The surface this antibody covers is mostly helical and strongly acidic, with a patch of hydrophobic side chains among the carboxylates. It belongs to a SUF system NifU family Fe-S cluster assembly protein from a candidate division KSB1 bacterium.

The target sequence, possibly one domain of the protein, is: MDLDDLYQEIILEHYKEPKNQGTVADANVHVEGRNPFCGDEIKLTMLVQEGIVQDIKFTGSGCAISQSSASVMTEHIKGKRVEEVKKLFEEFGHLVRGEEHMHEQIDDMDELSAFQGVSAFPTRVKCAMLAWNAMKEGIEKELERYAE

The starting antibody Fv is: VH: QVQLTESGPGLVAPSQSLSITCTVSGFFSPFSFFHWVRQPPGKGLEWLVVIASNDFKKYNSALKSRLSISKDNSKSQVFLKMNSLQTDDTAMYYCARSTSMQYWGQGTTLTVSS VL: DIELTQSPATLSVTPGDSVSLSCRASQSVEYFLHWYQQKSHESPRLLIKYAKSLMSGIPSRFSGSGSGTDFTLSINSVETEDFGMYFCQQSSSTPRTFGGGTKLEIK

Folding the sequences together gives this model.
Amino acid sequence: MDLDDLYQEIILEHYKEPKNQGTVADANVHVEGRNPFCGDEIKLTMLVQEGIVQDIKFTGSGCAISQSSASVMTEHIKGKRVEEVKKLFEEFGHLVRGEEHMHEQIDDMDELSAFQGVSAFPTRVKCAMLAWNAMKEGIEKELERYAE
Amino acid sequence: QVQLTESGPGLVAPSQSLSITCTVSGFFSPFSFFHWVRQPPGKGLEWLVVIASNDFKKYNSALKSRLSISKDNSKSQVFLKMNSLQTDDTAMYYCARSTSMQYWGQGTTLTVSS
Amino acid sequence: DIELTQSPATLSVTPGDSVSLSCRASQSVEYFLHWYQQKSHESPRLLIKYAKSLMSGIPSRFSGSGSGTDFTLSINSVETEDFGMYFCQQSSSTPRTFGGGTKLEIK
């Protein structure tokens, strides 16, 4: 058992009862990510307006880590400014790769800290990051389009 | 920093219900872990329940039928309700924050007595 | 439920002594074992998380060791402020459980 019991339960709950599943009807961002090694697949739709992620939903298939990570991500970034989302993306990446943070920050990443145990397994890191990488790509493309 | 303050009724008659509130100052998030733990006088600690999001709650199974936990994110408050109190529910009641229970309140005393 | 057995129940020492406190789990908790200090009339204070990780602000004379079922809290050169109760706590399974405690008394 690689995880604290509460973190294991968070991952299982988000895997079995994912949040924000579906498609955002008025989305201006459509992206998908695929993990070629295990066949994990995540499709994201977002409504990004005035620098805020107004709504986000996902569909997909894959391992418990990729699906639960997508579910938890959508809960934490909905309603946030893209600057805050970029910061959270970087912090989550450090967490799952086992990179140095101030010690107190890991306990303060709330439910996202449930994924800290994946750092021991490179393939699990890819699963955890799948939805986050797709989300970052989608936001970057929308910001480029808006600047035109 | 994070500070936790418990408040409760102090003295309650047997068979009545307990309602206690943990008020959080400093960092509060709807996804933070909050626990309730009790300590009878002169005895050890007993973990009761944890809440993170409104959908994520885990109870000590020995007490589950008598406990409920909830929170109000807008007021930065966490609530514990315990029904059917008996004299052996007399204890100091603490709220604690984080997965590792790093931050603790000062506790509030509950006495169950006629 | 996972039972944690702490020994000794009471440990009387002179300031400057080095001591070890034991916590034994009824089944493996891997490294999901934490140590708390509780002084008289105070709330518990987290000293060590995950068997070995010393919390910020805790003196370096405190250290933790062990994994699986057998854990030790060590205090090198006990100081007078170390007097109080010490509890272990496991987070391997629900419900989270605490040991019965070891009372550290200063002679």
């Amino acid at each position: 058992m690689d995880l604290d019991d509460l973190y294991q339960e968070i991952i299982l709950e988000h895997y079995k009862e994912p949040k924000n599943q579906g498609t955002v009807a008025d989305a201006n961002v459509h992206v998908e990510g695929r993990n070629p090694f295990c066949g994990d697949e995540i499709k994201l739709t977002m409504l990004v307006q005035e620098g805020i992620v107004q709504d986000i939903k996902f569909t997909g298939s894959g391992c418990a880590i990729s699906q639960s990570s997508a579910s938890v991500m959508t809960e934490h970034i909905k309603g946030k400014r893209v600057e805050e989302v970029k910061k959270l993306f970087e912090e989550f990446g450090h967490l799952v790769r086992g990179e140095e943070h101030m010690h107190e920050q890991i306990d303060d990443m709330d439910e996202l800290s449930a994924f800290q145990g994946v750092s021991a397994f490179p393939t699990r890191v890819k699963c955890a990051m799948l939805a986050w990488n797709a989300m970052k790509e989608g936001i970057e493309k929308e910001l480029e389009r808006y600047a035109e | 920093q994070v500070q936790l303050t418990e408040s409760g009724p102090g003295l309650v008659a047997p068979s009545q219900s307990l309602s206690i509130t943990c008020t959080v100052s400093g960092f509060f998030s709807p996804f933070s872990f909050f626990h309730w733990v009790r300590q009878p006088p002169g005895k050890g600690l007993e973990w009761l329940v944890v809440i993170a999001s409104n959908d994520f709650k885990k109870y000590n199974s020995a007490l589950k039928s008598r406990l409920s936990i909830s929170k109000d994110n807008s007021k930065s408050q966490v609530f514990l309700k315990m029904n059917s109190l008996q004299t052996d529910d007399t204890a100091m009641y603490y709220c604690a924050r984080s997965t590792s229970m790093q931050y603790w309140g000062q506790g509030t005393t509950l006495t169950v007595s006629s | 439920d996972i039972e944690l057995t702490q020994s000794p129940a009471t440990l009387s020492v002179t300031p400057g002594d080095s001591v070890s406190l034991s916590c034994r789990a009824s089944q493996s908790v891997e490294y999901f074992l934490h140590w708390y200090q509780q002084k008289s009339h105070e709330s518990p204070r987290l000293l060590i998380k995950y068997a070995k990780s010393l919390m910020s602000g805790i003196p370096s004379r405190f250290s933790g060791s062990g994994s699986g079922t057998d854990f030790t809290l060590s205090i090198n050169s006990v100081e007078t402020e170390d007097f109080g109760m010490y509890f272990c706590q496991q987070s391997s399974s629900t419900p989270r459980t605490f040991g019965g405690g070891t009372k550290l008394e200063i002679k």

Binder residues are labelled HC (heavy chain) or LC (light chain) and numbered sequentially along each chain; unlabelled residues are the target's. All structures and effects on binding described here come from computation, not experiment.

The first step is HC Phe31Tyr in CDR-H1, where the phenylalanine rests against Glu75, His76, Asp110 and Glu111. Predicted affinity is on a par with the starting design, which is kept. Tyrosine retains the packing, except against Asp110, and hydrogen-bonds to the Glu75 backbone. The added bond may only repay the cost of taking the hydroxyl out of water.

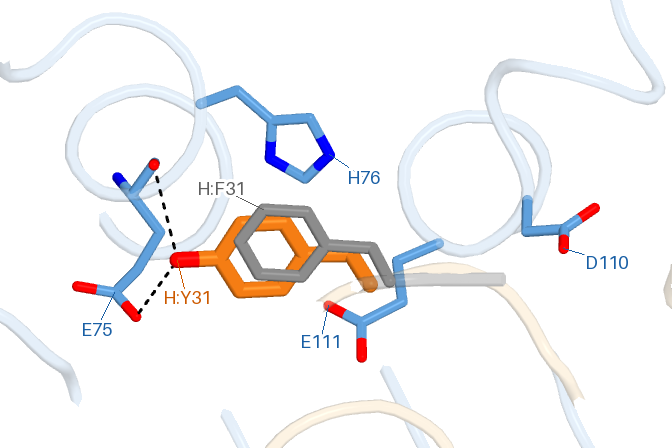
HC Phe31Tyr beside Glu75, His76, Asp110 and Glu111, with the old side chain gray, the new one orange and target residues blue. The close-ups each come from a single predicted structure, whose polar contacts are dashed; the description keeps to bonds found in a majority of the models.

The next step pairs HC Ser32Gln with HC Phe56Arg. The serine hydrogen-bonds to Asp110, while the phenylalanine, in CDR-H2, lies against Leu6 and Glu9. Affinity probably rises, and both mutations are carried forward. HC Gln32 only grazes Asp110, but HC Arg56 forms a salt bridge with Glu13. The binder also shifts, bringing HC Phe33 onto Leu3, HC Lys58 to the Asp2 backbone and LC Phe32 onto Met1. This closer hold on the target's N-terminus may explain the gain, which cannot be assigned to either mutation alone.

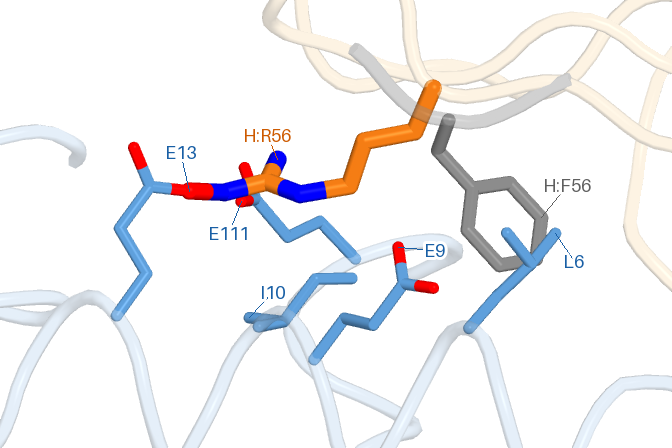
HC Phe56Arg near Leu6, Glu9, Ile10, Glu13 and Glu111, with the old binder laid onto the new pose.

HC Lys58His and HC Ser98Tyr come next. The lysine bonds to the Asp2 backbone, forms a salt bridge with Asp5 and touches Leu6; the serine, in CDR-H3, sits against Asp107. With both applied, binding is presumably much reduced, and they are dropped. No reliable pose emerges. Histidine lacks lysine's reach and dependable charge, and tyrosine could crowd Asp107, so either might be responsible.

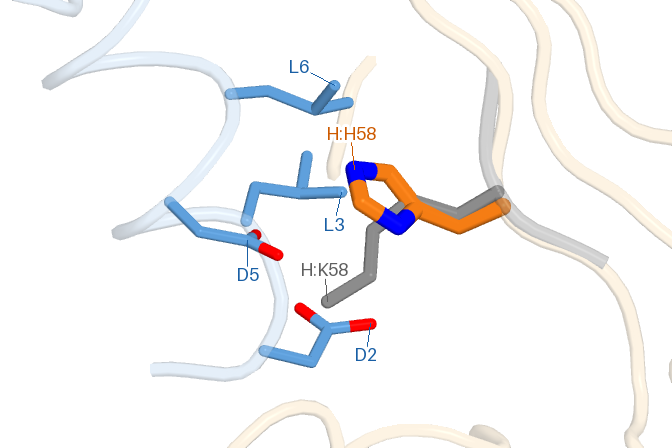
HC Lys58His near Asp2, Leu3, Asp5 and Leu6, with the variant laid onto the earlier design's pose.

HC Phe31Tyr is now tried in the shifted pose, where the phenylalanine packs against Glu75, His76 and Glu111 and shares a backbone hydrogen bond with Glu111. The prediction is parity, so phenylalanine stays. Tyrosine keeps the packing and hydrogen-bonds to Glu75, but the backbone bond to Glu111 disappears. In both poses, the ring seems to matter more than the hydroxyl.

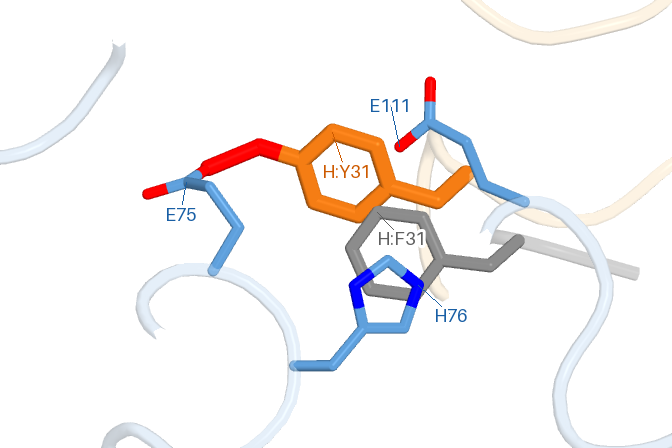
HC Phe31Tyr beside Glu75, His76 and Glu111.

The following step combines HC Phe33Tyr and HC Thr99Lys. The phenylalanine packs against Leu3, Tyr7, Ile10 and Asp110, and the threonine hydrogen-bonds to Tyr7; both also bond to Asp110 through their backbones. Affinity probably sinks far below that of the best design so far, and neither is kept. The complex cannot be modelled with confidence. A hydroxyl may be unwelcome in the hydrophobic patch, or lysine may be too long for the threonine's place.

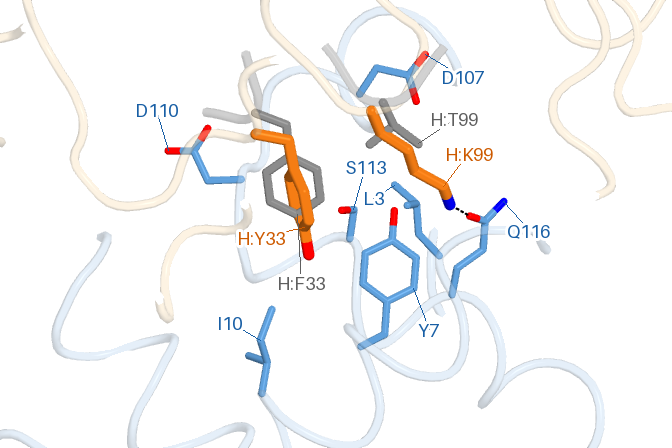
HC Thr99Lys and HC Phe33Tyr near Leu3, Tyr7, Ile10, Asp107, Asp110, Ser113 and Gln116.

HC Phe33Tyr is then paired with LC Tyr50Lys, changing the same ring on the hydrophobic patch along with a CDR-L2 tyrosine that leans on His103. Binding is presumably greatly weakened, and this pair is also discarded. Again there is no trustworthy pose. Suspicion falls on the shared mutation, HC Phe33Tyr, although it is never tested alone.

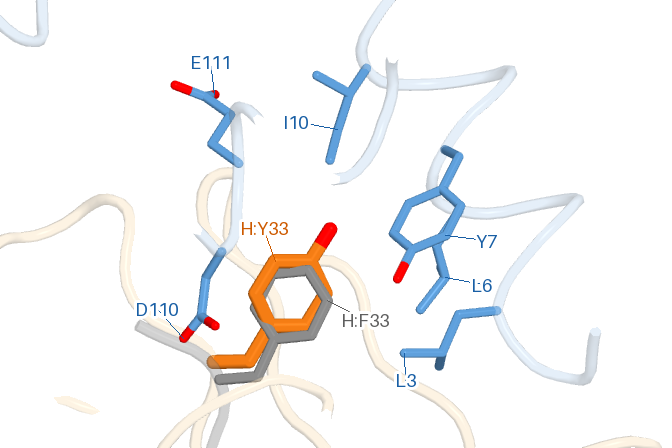
HC Phe33Tyr among Leu3, Leu6, Tyr7, Ile10, Asp110 and Glu111.

Next are HC Arg56Tyr and LC Ser92Asn. The arginine pairs with Glu13, and the serine, in CDR-L3, makes a backbone-to-backbone bond with Asp2. The result is a loss of predicted affinity, so both are set aside. LC Asn92 preserves the backbone bond, while HC Tyr56 packs on Leu6 and Glu9 and hydrogen-bonds to Glu13. HC Lys58, however, lets go of the Asp2 backbone. A bulky ring at HC position 56 may disturb the loop's fit, though the asparagine could also contribute.

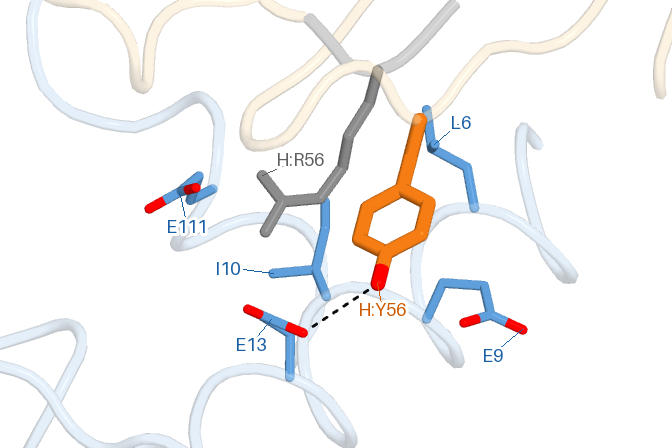
HC Arg56Tyr near Leu6, Glu9, Ile10, Glu13 and Glu111.

HC Arg56Gly removes the side chain that pairs with Glu13 altogether. Affinity probably climbs, and this variant becomes the best design so far. Glycine scarcely reaches Leu6, but HC Phe33 now packs against that leucine. Less bulk or a freer backbone may let the binder settle onto the hydrophobic patch, which would also fit the tyrosine result. An exposed salt bridge can be worth less than it looks.

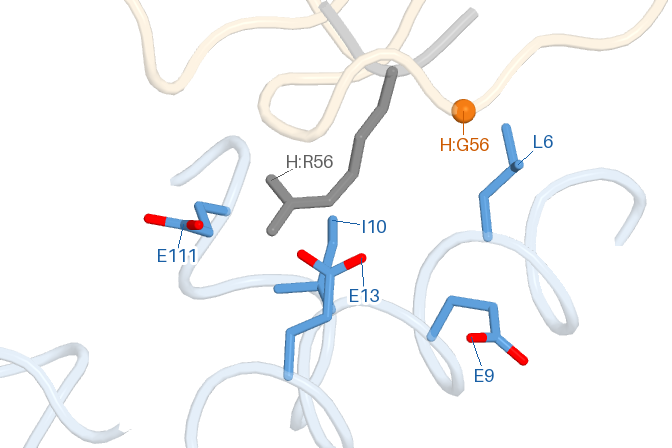
HC Arg56Gly near Leu6, Glu9, Ile10, Glu13 and Glu111.

LC Phe32Val shrinks the CDR-L1 residue that lies against Met1. Binding is presumably maintained, and the mutation is not adopted. Valine still touches Met1, suggesting that a smaller hydrophobic group is enough for this terminal residue.

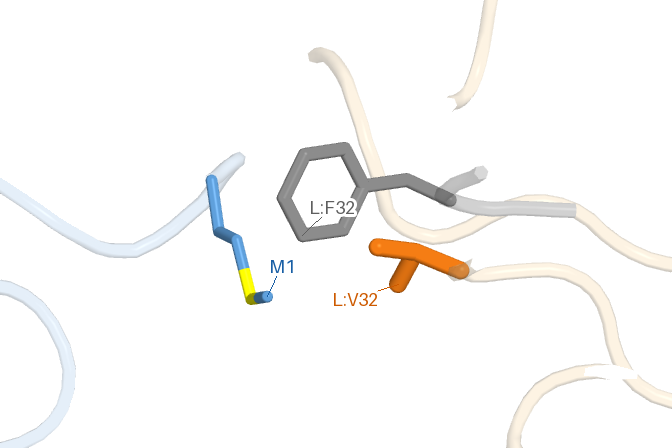
LC Phe32Val beside Met1.

HC Ser53Ile enlarges a CDR-H2 residue that just brushes Ile10 and Glu111. Predicted affinity falls, so serine remains. Isoleucine finds no lasting contact. HC Gln32 gains a hydrogen bond to Asp110, but HC Phe33 leaves Ile10, HC Phe31 loses its backbone bond to Glu111, and HC Tyr103 loses its bond to Asp108. The branched side chain probably nudges neighbouring loops out of place.

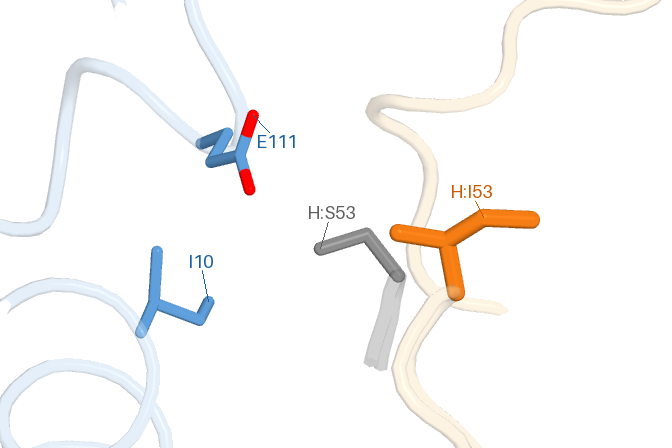
HC Ser53Ile near Ile10 and Glu111.

HC Tyr103Arg replaces the CDR-H3 tyrosine that hydrogen-bonds to Asp108. Affinity probably stays level with the best design so far, which is retained. Arginine forms a salt bridge with Asp107, but LC Lys49 and HC Ser100 lose their bonds to that aspartate, and HC Phe33 slips off Leu6. The new charge appears to displace existing partners without adding to them.

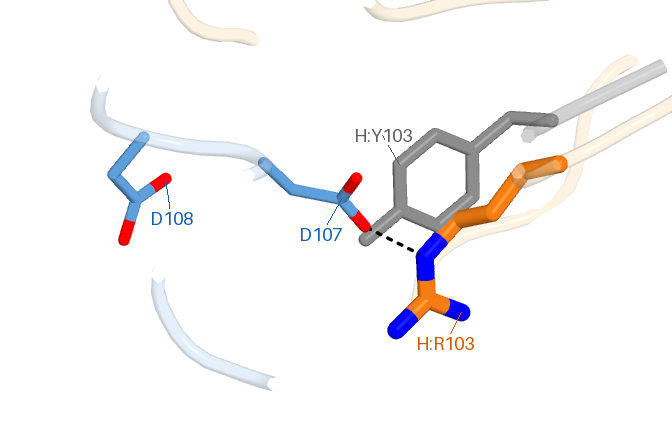
HC Tyr103Arg near Asp107 and Asp108.

HC Ser98Lys is tried together with LC Ser91Gly. The HC serine sits against Asp107, and the LC serine bonds backbone to backbone with Asp2. With these applied, binding is presumably sharply reduced, and both are rejected. Lysine touches Asp107 and bonds to its backbone, but forms no salt bridge. Glycine makes no stable contact, and the bonds from HC Lys58 to Asp2 and HC Tyr103 to Asp108 vanish. A loosened grip on the N-terminus is a plausible cause, as is added bulk at HC position 98.

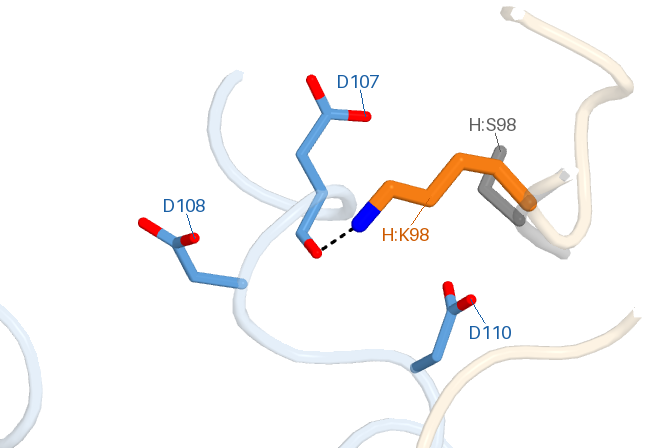
HC Ser98Lys near Asp107, Asp108 and Asp110.

HC Val50Gln alters a CDR-H2 residue in light contact with Leu3 and Leu6. A large loss of affinity is predicted, and valine stays. With no dependable pose, the cause is uncertain, but a longer, polar side chain probably fits poorly beside the leucines or within the antibody itself. Light contact does not make a position free to change.

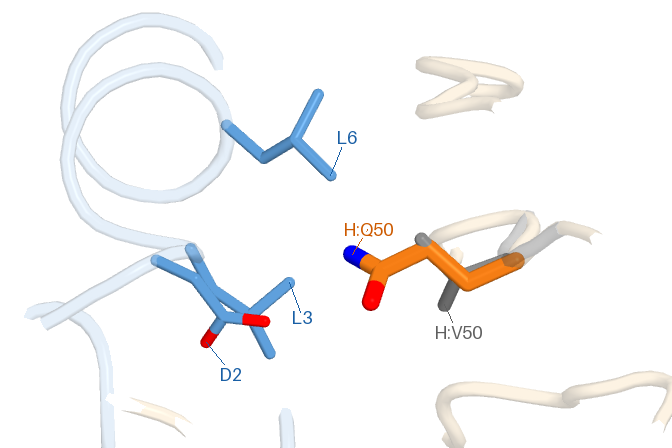
HC Val50Gln near Asp2, Leu3 and Leu6, with the variant laid onto the earlier design's pose.

HC Asn54Phe replaces an asparagine that packs on Ile10 and Glu13 and hydrogen-bonds to the latter. Affinity probably drops, and the mutation is left behind. The ring lies against Glu13 and His14, giving up the hydrogen bond and the Ile10 contact, while HC Phe31 loses its backbone bond to Glu111. A compact hydrogen-bond donor seems better suited to this polar edge.

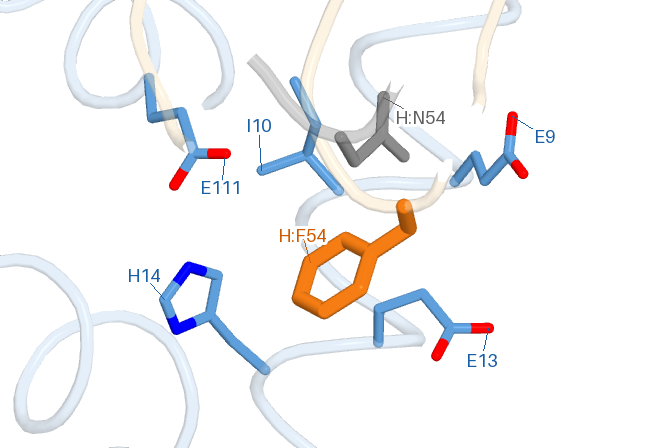
HC Asn54Phe near Glu9, Ile10, Glu13, His14 and Glu111.

HC Gln32His changes the glutamine that grazes Asp110. Binding is presumably about the same, so glutamine is retained. Histidine bonds to the Asp108 backbone, but HC Phe33 loses Leu6 and HC Ser100 loses Asp107. The gain and losses appear to cancel.

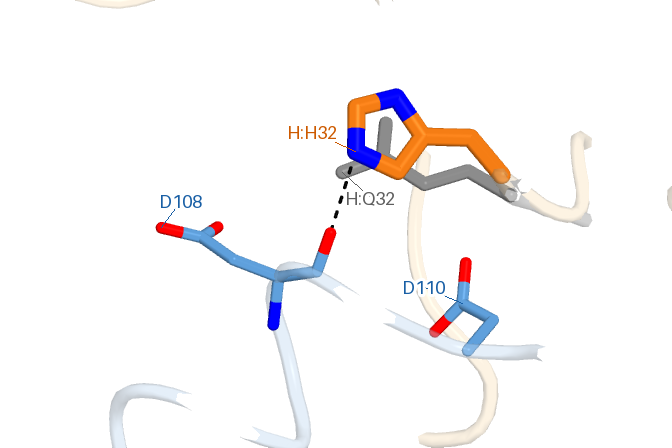
HC Gln32His near Asp108 and Asp110.

The best design overall carries HC Ser32Gln and HC Phe56Gly, the latter reached by way of arginine. It is predicted to bind far better than the start, with moderate confidence in the modelled interface.

Its sequence is: VH: QVQLTESGPGLVAPSQSLSITCTVSGFFSPFQFFHWVRQPPGKGLEWLVVIASNDGKKYNSALKSRLSISKDNSKSQVFLKMNSLQTDDTAMYYCARSTSMQYWGQGTTLTVSS VL: DIELTQSPATLSVTPGDSVSLSCRASQSVEYFLHWYQQKSHESPRLLIKYAKSLMSGIPSRFSGSGSGTDFTLSINSVETEDFGMYFCQQSSSTPRTFGGGTKLEIK

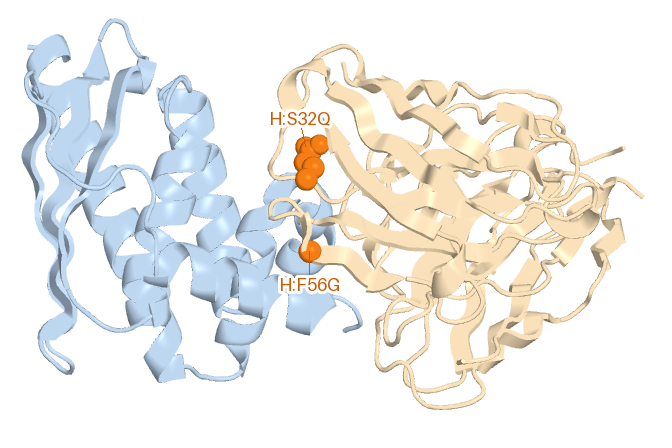
The final complex, with the target pale blue, the binder pale orange and side chains that differ from the start as orange spheres.

For this target, the predictions favor a hydrophobic centre: phenylalanine at HC position 33 against Leu3, Leu6, Tyr7 and Ile10, with HC Val50 nearby and HC Thr99 bonding to Tyr7. HC position 31 takes either phenylalanine or tyrosine against Glu75, His76 and Glu111. In CDR-H2, they favor serine at 53, asparagine at 54 to meet Glu13, and glycine at 56.

The acidic surroundings suit well-placed charges and hydrogen bonds. HC Lys58 holds Asp5 and the Asp2 backbone, LC Arg96 pairs with Asp2, and the backbones of LC Ser91 and LC Ser92 secure that same residue, while LC phenylalanine or valine at 32 covers Met1. Across the interface, LC Lys49, HC Ser98 and HC Ser100 meet Asp107, and HC Tyr103 meets Asp108.

The predictions argue against polar groups beside the leucines, bulk at HC positions 53 and 54, and, less certainly, bulk at 56 and 98 or changes that loosen the hold on Asp2. Extra positive charge brings no dependable benefit despite the acidic surface, so a new contact is best judged by what it displaces.